Student: Let me set out what we have. The target is a DUF2493 domain-containing protein from Bacteroidota, and its sequence is: MINKVIIAGGRDFNDYELLNKEASLFLSEIENGDAVQIVSGGAKGVDSMGERFAEENSLDVIVFPADWTKYGRAAGPKRNAQMAEYATHLLSFWDGKSRGTKSMISLAKKNKIEVKIVAI
The starting binder is a minibinder of 66 residues: SEEERIKRDNRNAFAAAIRRFKAEGGKDEEKFFADLAAAPEEYKRRKRELAEATGRSPEALRRKNQ

Backbone model:
């Protein structure tokens, strides 16, 4: 099976070293050397650094873009729901305050996928 | 292709670092991160060498990362 791992968090997060460390540890916990695909929402911050992590380690990546033109303020939540239905795991970087990140976590739990939260 | 082989070797190095970490008990994070750090540098080096060997500039190879 392929491990489809969402890496999600705030747009303001810029600590790539922490993300690289935590993503590597998370992958070591959930795979037996099987295929890994990084799932990204395409936003700045954690999403972009998750894509960088995939590129640096030659991992596959899939991006779920938000359609702001079509859905306006609902674009982000709709994109997050699509990711939660698609993926098998969520690694989230959350400051305990971001509403967007909280919503992503809630959607993942609703879809019963494996969730790890890194407190930042 | 050579490029595909370089990418595959890099992915395999990542998987191997994880396998070694788990085989050693999943405890020596310092060694794990050191192992992981070496592969991206080797990957970049091999890509540069390929560009030189084929007459292609690093600029041409990097434009795909826009």
């Amino acid at each position: 099976m392929i491990n489809k791992v969402i890496i999600a968090g705030g747009r303001d997060f810029n600590d790539y070293e922490l993300l690289n460390k935590e993503a590597s540890l998370f992958l070591s916990e959930i795979e037996n050397g099987d295929a890994v695909q990084i799932v990204s929402g395409g936003a700045k911050g954690v999403d972009s650094m998750g894509e960088r992590f995939a590129e640096e380690n030659s991992l596959d990546v899939i991006v779920f873009p938000a359609d702001w033109t079509k859905y306006g303020r609902a674009a982000g939540p709709k994109r997050n729901a699509q990711m939660a239905e698609y993926a098998t795991h969520l690694l989230s970087f959350w400051d305990g305050k971001s509403r967007g990140t909280k919503s992503m976590i809630s959607l993942a739990k609703k879809n019963k996928i494996e969730v790890k939260i890194v407190a930042i | 292709s050579e490029e595909e082989r370089i990418k595959r070797d890099n992915r395999n190095a990542f998987a191997a670092a994880i396998r070694r970490f788990k085989a050693e008990g999943g405890k020596d994070e310092e060694k794990f991160f050191a192992d992981l750090a070496a592969a991206p540098e080797e990957y970049k080096r091999r890509k540069r060498e390929l560009a030189e060997a084929t007459g292609r500039s690093p600029e041409a190879l990097r434009r795909k990362n826009q």
How does it sit on the target?

Tutor: Two binder helices do the work. They cover two target helices, one running through Lys21, Leu25 and Ser28 and the other through Phe53, Glu56 and Asn57, plus the loops that follow them. From binder helix 1, Phe14 sits among the target's Leu27, Phe53, Asn57 and Leu59, while Ile18 and Phe21 continue along Leu25, Leu27 and Ser28. From binder helix 2, Phe32 and Phe33 close over Lys21, Ser24, Leu25 and Ser28. Polar contacts frame this greasy centre: the backbone of Lys7 hydrogen-bonds to Ser58, Asn10 reaches Ser58 and the backbone of Glu56, and Lys22 reaches the backbone of Glu31. Keep in mind that every structure and every verdict here is computed, by a model that judges interfaces it has predicted; none of it is a measurement.

Student: This design is the parent, then. The first candidate changes a residue on helix 2: Tyr43His. What does that do?

Tutor: It is expected to hurt badly, so the parent stays. Tyr43 has only a light touch on the target's Glu55, Glu56 and Ser58, yet with histidine the model no longer settles on a reliable placement for the binder. Histidine is smaller and more polar, which may suit this edge less well, but such slight contacts don't really explain so large a drop.

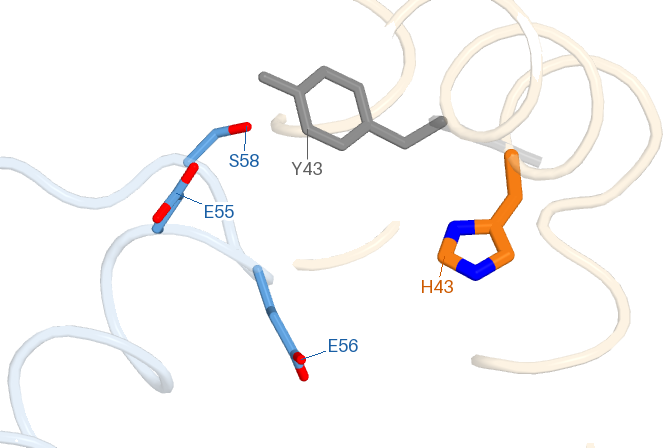
Close-up of Tyr43His, laid onto the earlier design's pose: old side chain gray, new one orange, and the target's Glu55, Glu56 and Ser58 blue. These views use one predicted model apiece and draw its polar contacts as dashes; some don't hold up in repeat predictions, and the text doesn't count them.

Student: Next is helix 1, with Arg11His on the same parent.

Tutor: Again the model expects a large loss, and the parent is unchanged. Arg11 lies against the target's Ser58, with Asp60 nearby. Once histidine replaces it, no trustworthy complex is predicted, so there are no new contacts to read. A plausible reason is that histidine is shorter and mostly uncharged at neutral pH, whereas arginine brings a firm positive charge to an acidic neighbourhood.

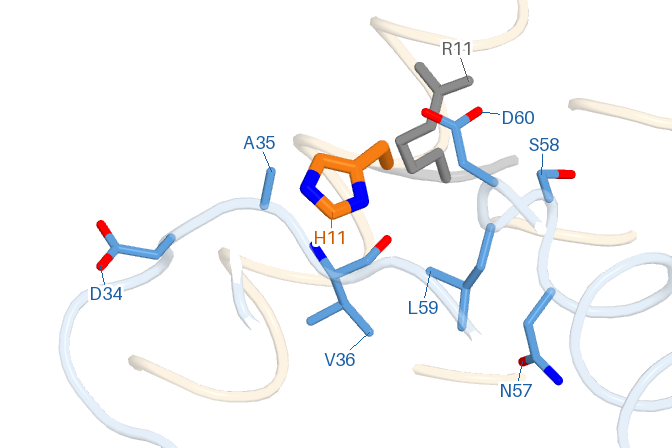
Close-up of Arg11His, with target residues including Asn57, Ser58, Leu59 and Asp60.

Student: What if the charge at that position is reversed, with Arg11Glu?

Tutor: That candidate is expected to hurt just as severely. The contact with Ser58 can't be traced any further, because the predicted pose is unreliable here too. Glutamate would place a negative charge near the target's Asp60, and like charges repel, which probably counts against it. We continue from the same parent.

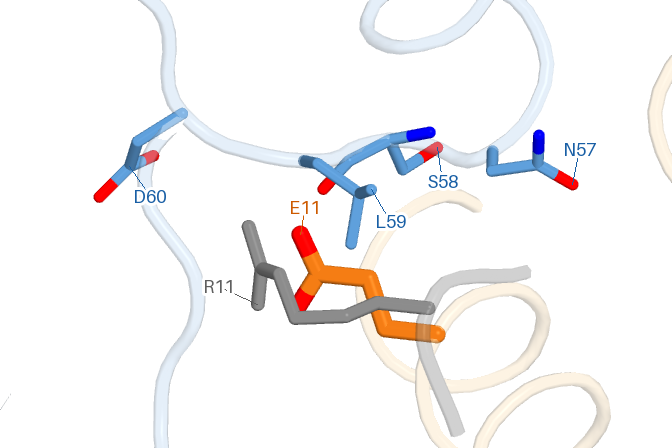
Close-up of Arg11Glu, laid onto the earlier design's pose, with the target's Asn57, Ser58, Leu59 and Asp60.

Student: Now the middle of helix 2. The candidate is Phe32Gln.

Tutor: A heavy predicted loss, and the substitution is dropped. In the parent, Phe32 rests on the target's Ser24, Leu25 and Ser28. With glutamine there, the model can't place the binder with confidence. The likely reason is that a polar amide makes a poor substitute for an aromatic ring against Leu25.

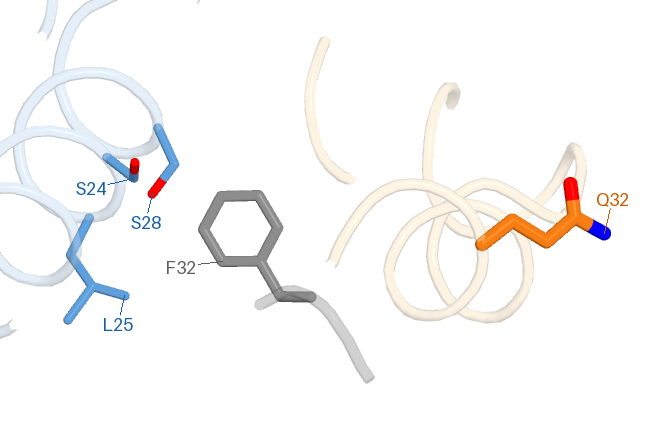
Close-up of Phe32Gln, laid onto the earlier design's pose, with the target's Ser24, Leu25 and Ser28.

Student: Histidine at least keeps a ring. Does Phe32His fare differently?

Tutor: No, it is expected to hurt about as much, and the parent stands. The same three target residues lose their phenylalanine, and the predicted interface again falls apart. Histidine is aromatic but polar, so a ring alone doesn't seem to be enough; greasiness appears to matter as well.

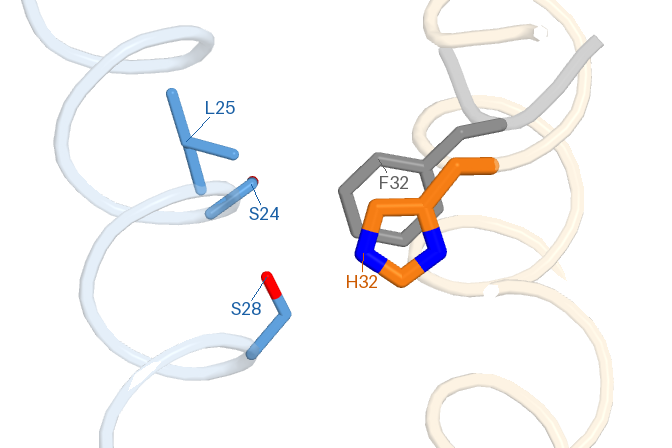
Close-up of Phe32His, with the target's Ser24, Leu25 and Ser28.

Student: Then consider a side chain that is greasy but not aromatic, back on helix 1: Phe14Leu.

Tutor: This one, too, is predicted to be far worse than the parent. Phe14 fills a site lined by the target's Leu27, Phe53, Asn57 and Leu59, and the leucine version has no dependable pose. Leucine is hydrophobic but smaller and has no ring, so it may leave that site underfilled.

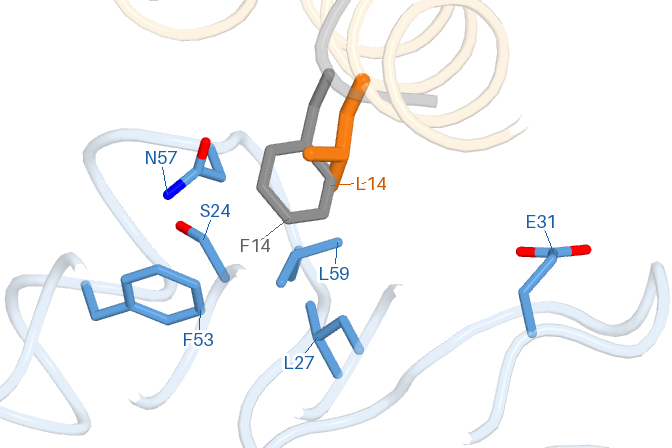
Close-up of Phe14Leu, with target residues including Leu27, Phe53, Asn57 and Leu59.

Student: Near the start of helix 2 there is an acidic residue. The candidate is Glu29Arg.

Tutor: Here the substitution is expected to help greatly, and it is carried forward: the parent now has Arg29. The contact at the position itself barely explains this, since glutamate and arginine both lie against the target's Leu25. The visible differences are on helix 1, where Ala15 now touches the target's Asp34, Arg19 forms a salt bridge with that same aspartate, and Lys22 meets Ser28. Those added contacts may contribute, though how a change at 29 brings them about isn't clear.

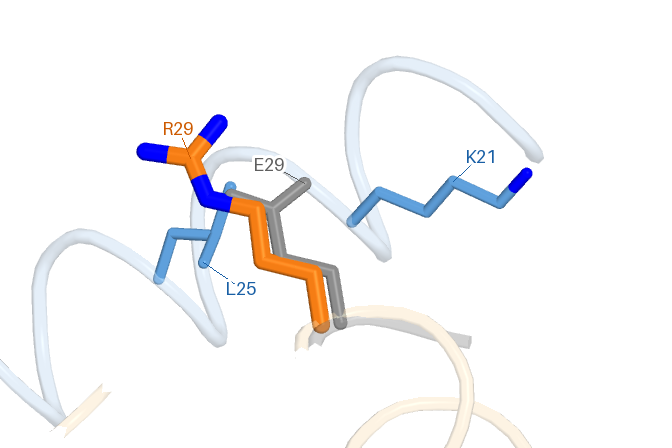
Close-up of Glu29Arg, with the target's Lys21 and Leu25.

Student: With Arg29 in the parent, the next candidate is on helix 3: Arg62Lys.

Tutor: Essentially no change is expected, so the parent is kept. Neither arginine nor lysine has a lasting contact with the target at this position. Swapping one positive residue for another, away from the interface, gives the model little to respond to.

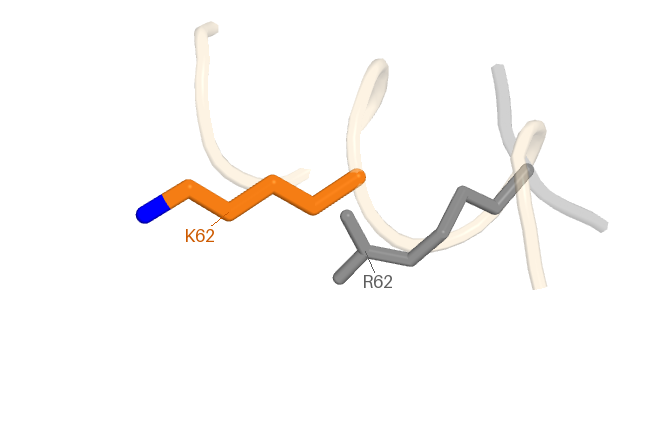
Close-up of Arg62Lys, the old binder laid onto the new pose, with no target residue close enough to be drawn.

Student: Return to the greasy face of helix 1. What about Phe21Met?

Tutor: That is expected to hurt, plainly though not catastrophically. Phe21 touches the target's Leu25 and Ser28; methionine keeps only Ser28. The neighbours shift as well: Phe32 and Phe33 both lose Leu25, and Ala15 loses Asp34, while Ile18 picks up Gly33. Methionine is hydrophobic but lacks the flat ring, which may be why the cluster around Leu25 loosens. The parent remains the Arg29 design.

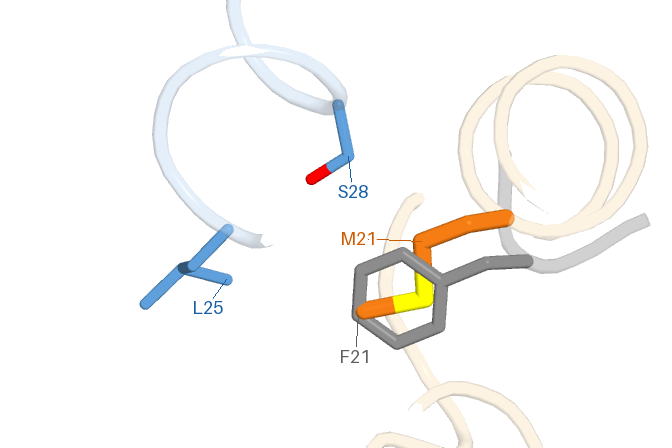
Close-up of Phe21Met, with the target's Leu25 and Ser28.

Student: And a charged residue in the Phe14 site, Phe14Arg?

Tutor: It is expected to hurt severely, even though it gains contacts. Arg14 makes a salt bridge with the target's Glu31 and still touches Asn57, but Leu27, Phe53 and Leu59 lose their partner. Elsewhere, Lys22 bonds to the backbone of Glu31, and Tyr43 and Lys44 meet Glu56, while Ile18 lets go of Leu27 and both contacts with Asp34 vanish. The lesson seems to be that a new salt bridge doesn't repay the loss of a hydrophobic ring among greasy residues. The parent is unchanged.

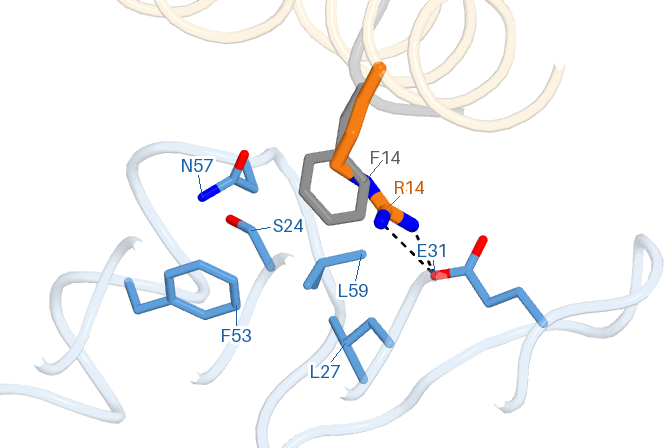
Close-up of Phe14Arg, with target residues including Leu27, Glu31, Phe53, Asn57 and Leu59.

Student: There is a proline within helix 2. The candidate is Pro40Val.

Tutor: This substitution is expected to help a great deal, so it joins Glu29Arg in the parent. Pro40 is only marginally in contact with the target's Glu56 and Asn57, while Val40 sits firmly against Glu56. Nearby, Tyr43 now hydrogen-bonds to Glu55 and rests on Glu56. In exchange, Ala15 loses Asp34 and Lys22 loses its contact with Ser28. Proline can't donate the backbone hydrogen bond that helices normally use, so valine may simply suit this helix better.

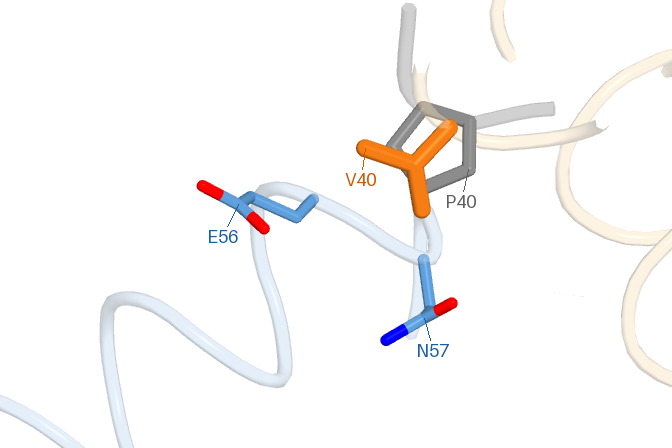
Close-up of Pro40Val, with the target's Glu56 and Asn57.

Student: So the parent now has Arg29 and Val40. Next comes Lys22Leu, on helix 1.

Tutor: The prediction is a large loss, and the substitution is rejected. In this parent, Lys22 hydrogen-bonds to the backbone of the target's Ile30. Leucine's side chain can't form hydrogen bonds, which probably matters here, and the model no longer finds a convincing complex.

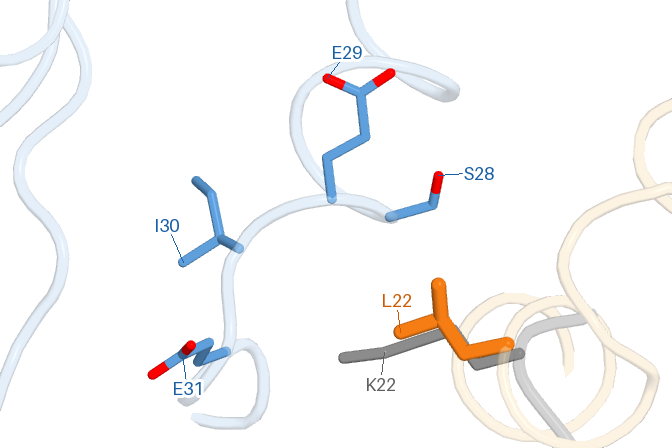
Close-up of Lys22Leu, laid onto the earlier design's pose, with the target's Ser28, Glu29, Ile30 and Glu31.

Student: Phe32His comes up again, now on the improved parent. Does the new background rescue it?

Tutor: It doesn't; the substitution is still expected to hurt badly. Phe32 has the same partners as before, Ser24, Leu25 and Ser28 on the target, and histidine again leaves the model without a credible pose. The preference for a nonpolar ring therefore seems to hold in both backgrounds.

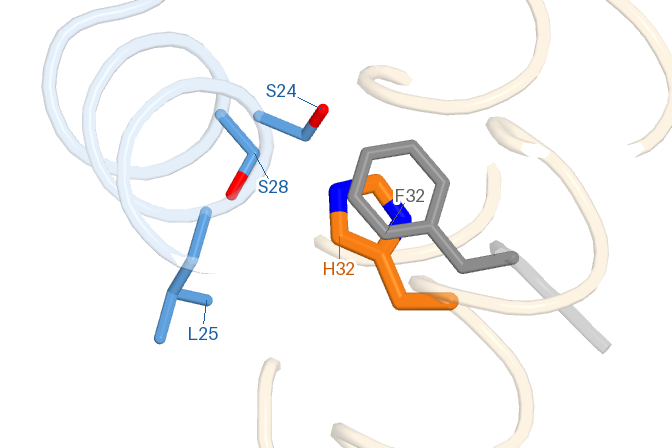
Close-up of Phe32His on the later parent, with the target's Ser24, Leu25 and Ser28.

Student: Tyr43 has gained a hydrogen bond in this parent. What happens if its hydroxyl is removed, with Tyr43Phe?

Tutor: Very little is expected to change, and the parent is retained. Phenylalanine gives up the hydrogen bond to the target's Glu55 but keeps its place against Glu56. That suggests the ring matters more than the hydroxyl, which appears to add little.

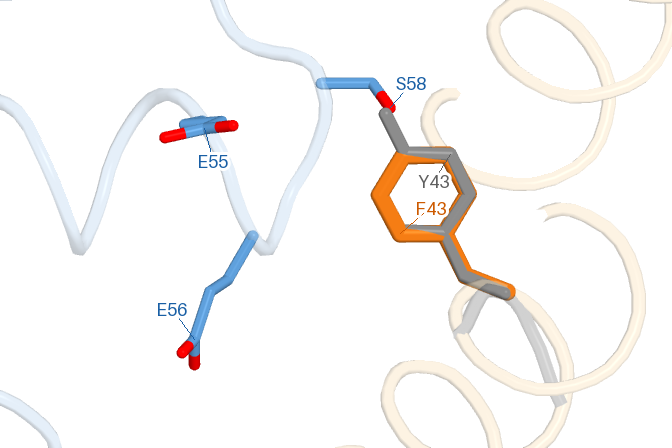
Close-up of Tyr43Phe, with the target's Glu55, Glu56 and Ser58.

Student: If Phe14 needs a ring, would a larger one serve? The candidate is Phe14Trp.

Tutor: It is expected to hurt, though less than leucine or arginine did on the earlier parents. Trp14 keeps the target's Leu27, Phe53 and Asn57 and adds Ser24, but loses Leu59. Around it, Arg11 gains Leu59 and the backbone of Asn57, and Lys22 turns to the backbone of Ser28. Against that, the backbone bond from Lys7 to Ser58 goes, as do Asn10's bond to the backbone of Glu56 and Ile18's contact with Leu27. Tryptophan is bulkier, and may push the helix out of its best fit. We stay with the parent.

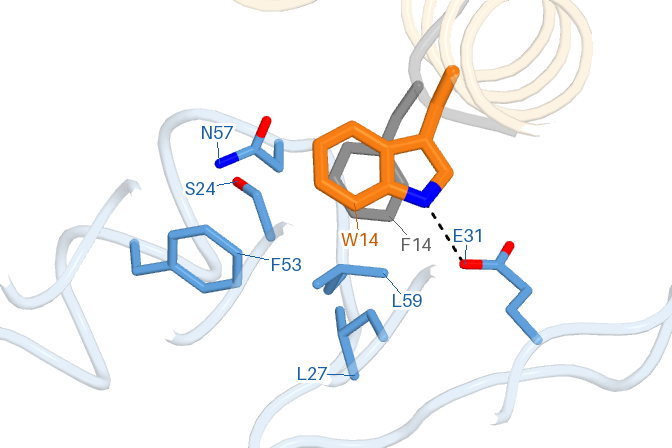
Close-up of Phe14Trp, with target residues including Ser24, Leu27, Phe53, Asn57 and Leu59.

Student: Lys22 again, but keeping the positive charge: Lys22Arg.

Tutor: No real difference is expected, so the parent isn't replaced. Arg22 bonds to the backbone of the target's Ser28 instead of Ile30. Arg11 gains Leu59 and the backbone of Asp34, Ala15 touches Asp34, and Phe14 loses Phe53. Beside the leucine result, this suggests that position 22 needs a long side chain able to hydrogen-bond, and that either basic residue will do.

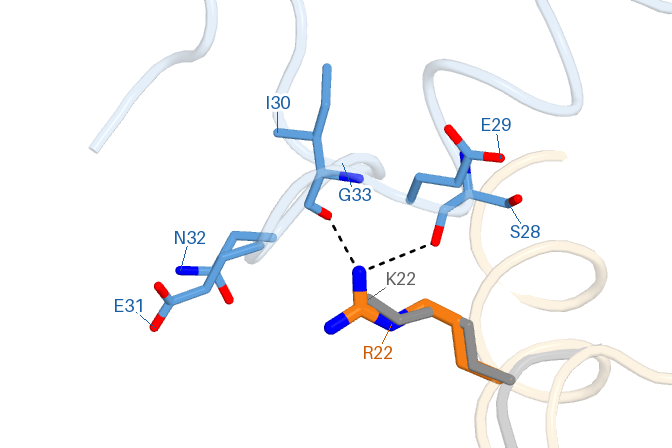
Close-up of Lys22Arg, with target residues including Ser28, Ile30, Glu31 and Gly33.

Student: What about a small trim on helix 1, Ile18Val?

Tutor: The model sees the two as roughly equal, and the parent is kept. Valine still meets the target's Ser28 and adds Glu31, but loses Leu27, and Lys22 loses its bond to the backbone of Ile30. Valine is only slightly smaller and just as nonpolar, which may be why the change is tolerated.

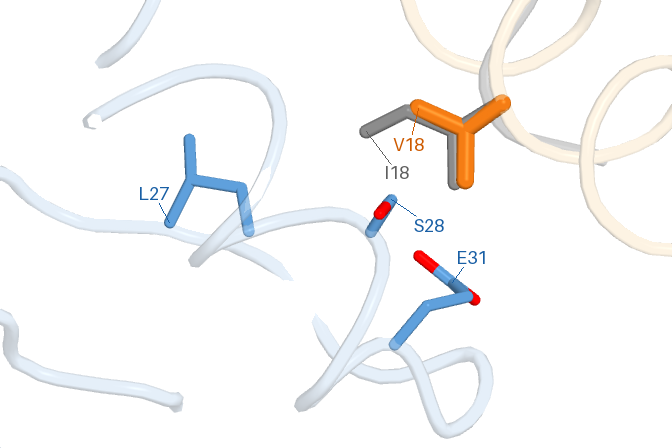
Close-up of Ile18Val, with the target's Leu27, Ser28 and Glu31.

Student: And a charge in place of Phe21, with Phe21Asp?

Tutor: That is expected to hurt severely. The binder is predicted to sit differently on the target, with Asp21 in a salt bridge with Lys109, and the contacts with Leu25 and Ser28 are gone. A negative charge is a poor match for the greasy surface around Leu25, so the original arrangement is probably no longer favoured. The parent stands.

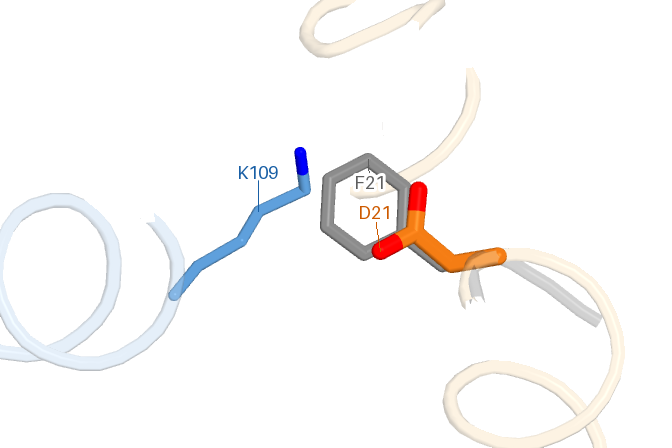
Close-up of Phe21Asp, the old binder laid onto the new pose, with the target's Lys109.

Student: Position 29 once more, this time Arg29Asn.

Tutor: A large loss is expected, and the substitution is discarded. Arg29 lies against the target's Leu25; with asparagine, no reliable pose is predicted. Asparagine is short and uncharged, so it may not reach as arginine does, although one contact with Leu25 hardly accounts for the size of the effect.

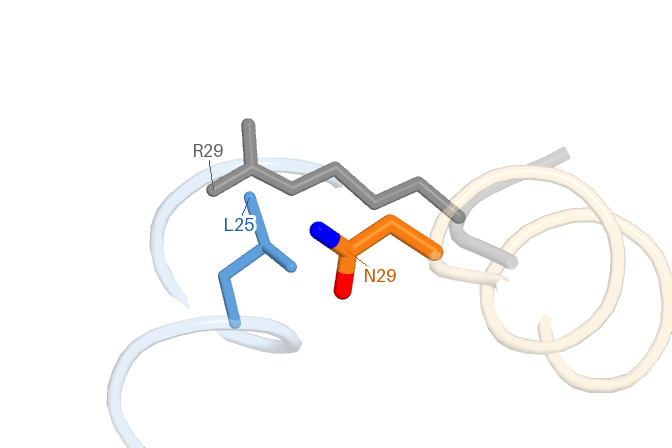
Close-up of Arg29Asn, laid onto the earlier design's pose, with the target's Leu25.

Student: Which design comes out best overall?

Tutor: The parent we have been using, which is the starting design with Glu29Arg/Pro40Val. It is predicted to be far better than the start, and its sequence is: SEEERIKRDNRNAFAAAIRRFKAEGGKDREKFFADLAAAVEEYKRRKRELAEATGRSPEALRRKNQ

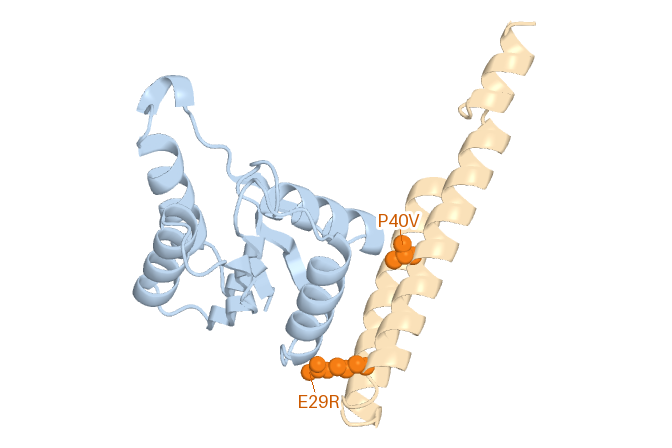
The whole modelled complex, target pale blue and binder pale orange, with the side chains that differ from the start as orange spheres.

Student: So what does this target want from a binder?

Tutor: The predictions favor a nonpolar, mostly aromatic core. Position 14 wants phenylalanine itself among Leu27, Phe53, Asn57 and Leu59: leucine, arginine and tryptophan all do worse. Positions 21 and 32 also favor phenylalanine around Leu25 and Ser28, and polar or charged replacements there are costly. Position 18 is more forgiving, accepting isoleucine or valine.

Around that core, position 22 favors lysine or arginine, reaching the backbone of the loop near Ile30. Position 11 favors arginine, which in the best design forms a salt bridge with Asp60; histidine and glutamate both fail there. Position 29 favors arginine over glutamate or asparagine, for reasons the contacts leave open. At position 40, valine beats proline, the only alternative tried. Position 43 accepts tyrosine or phenylalanine, while histidine did badly, though it was tried only on the starting design.

In the best design, Lys44 and Lys47 also form salt bridges with Glu56 and Glu55, which fits this acidic edge, but neither was varied, so their value is untested. The things to avoid are polar or charged groups in the greasy centre, an acid near Asp60, and trading a well-placed ring for a new salt bridge.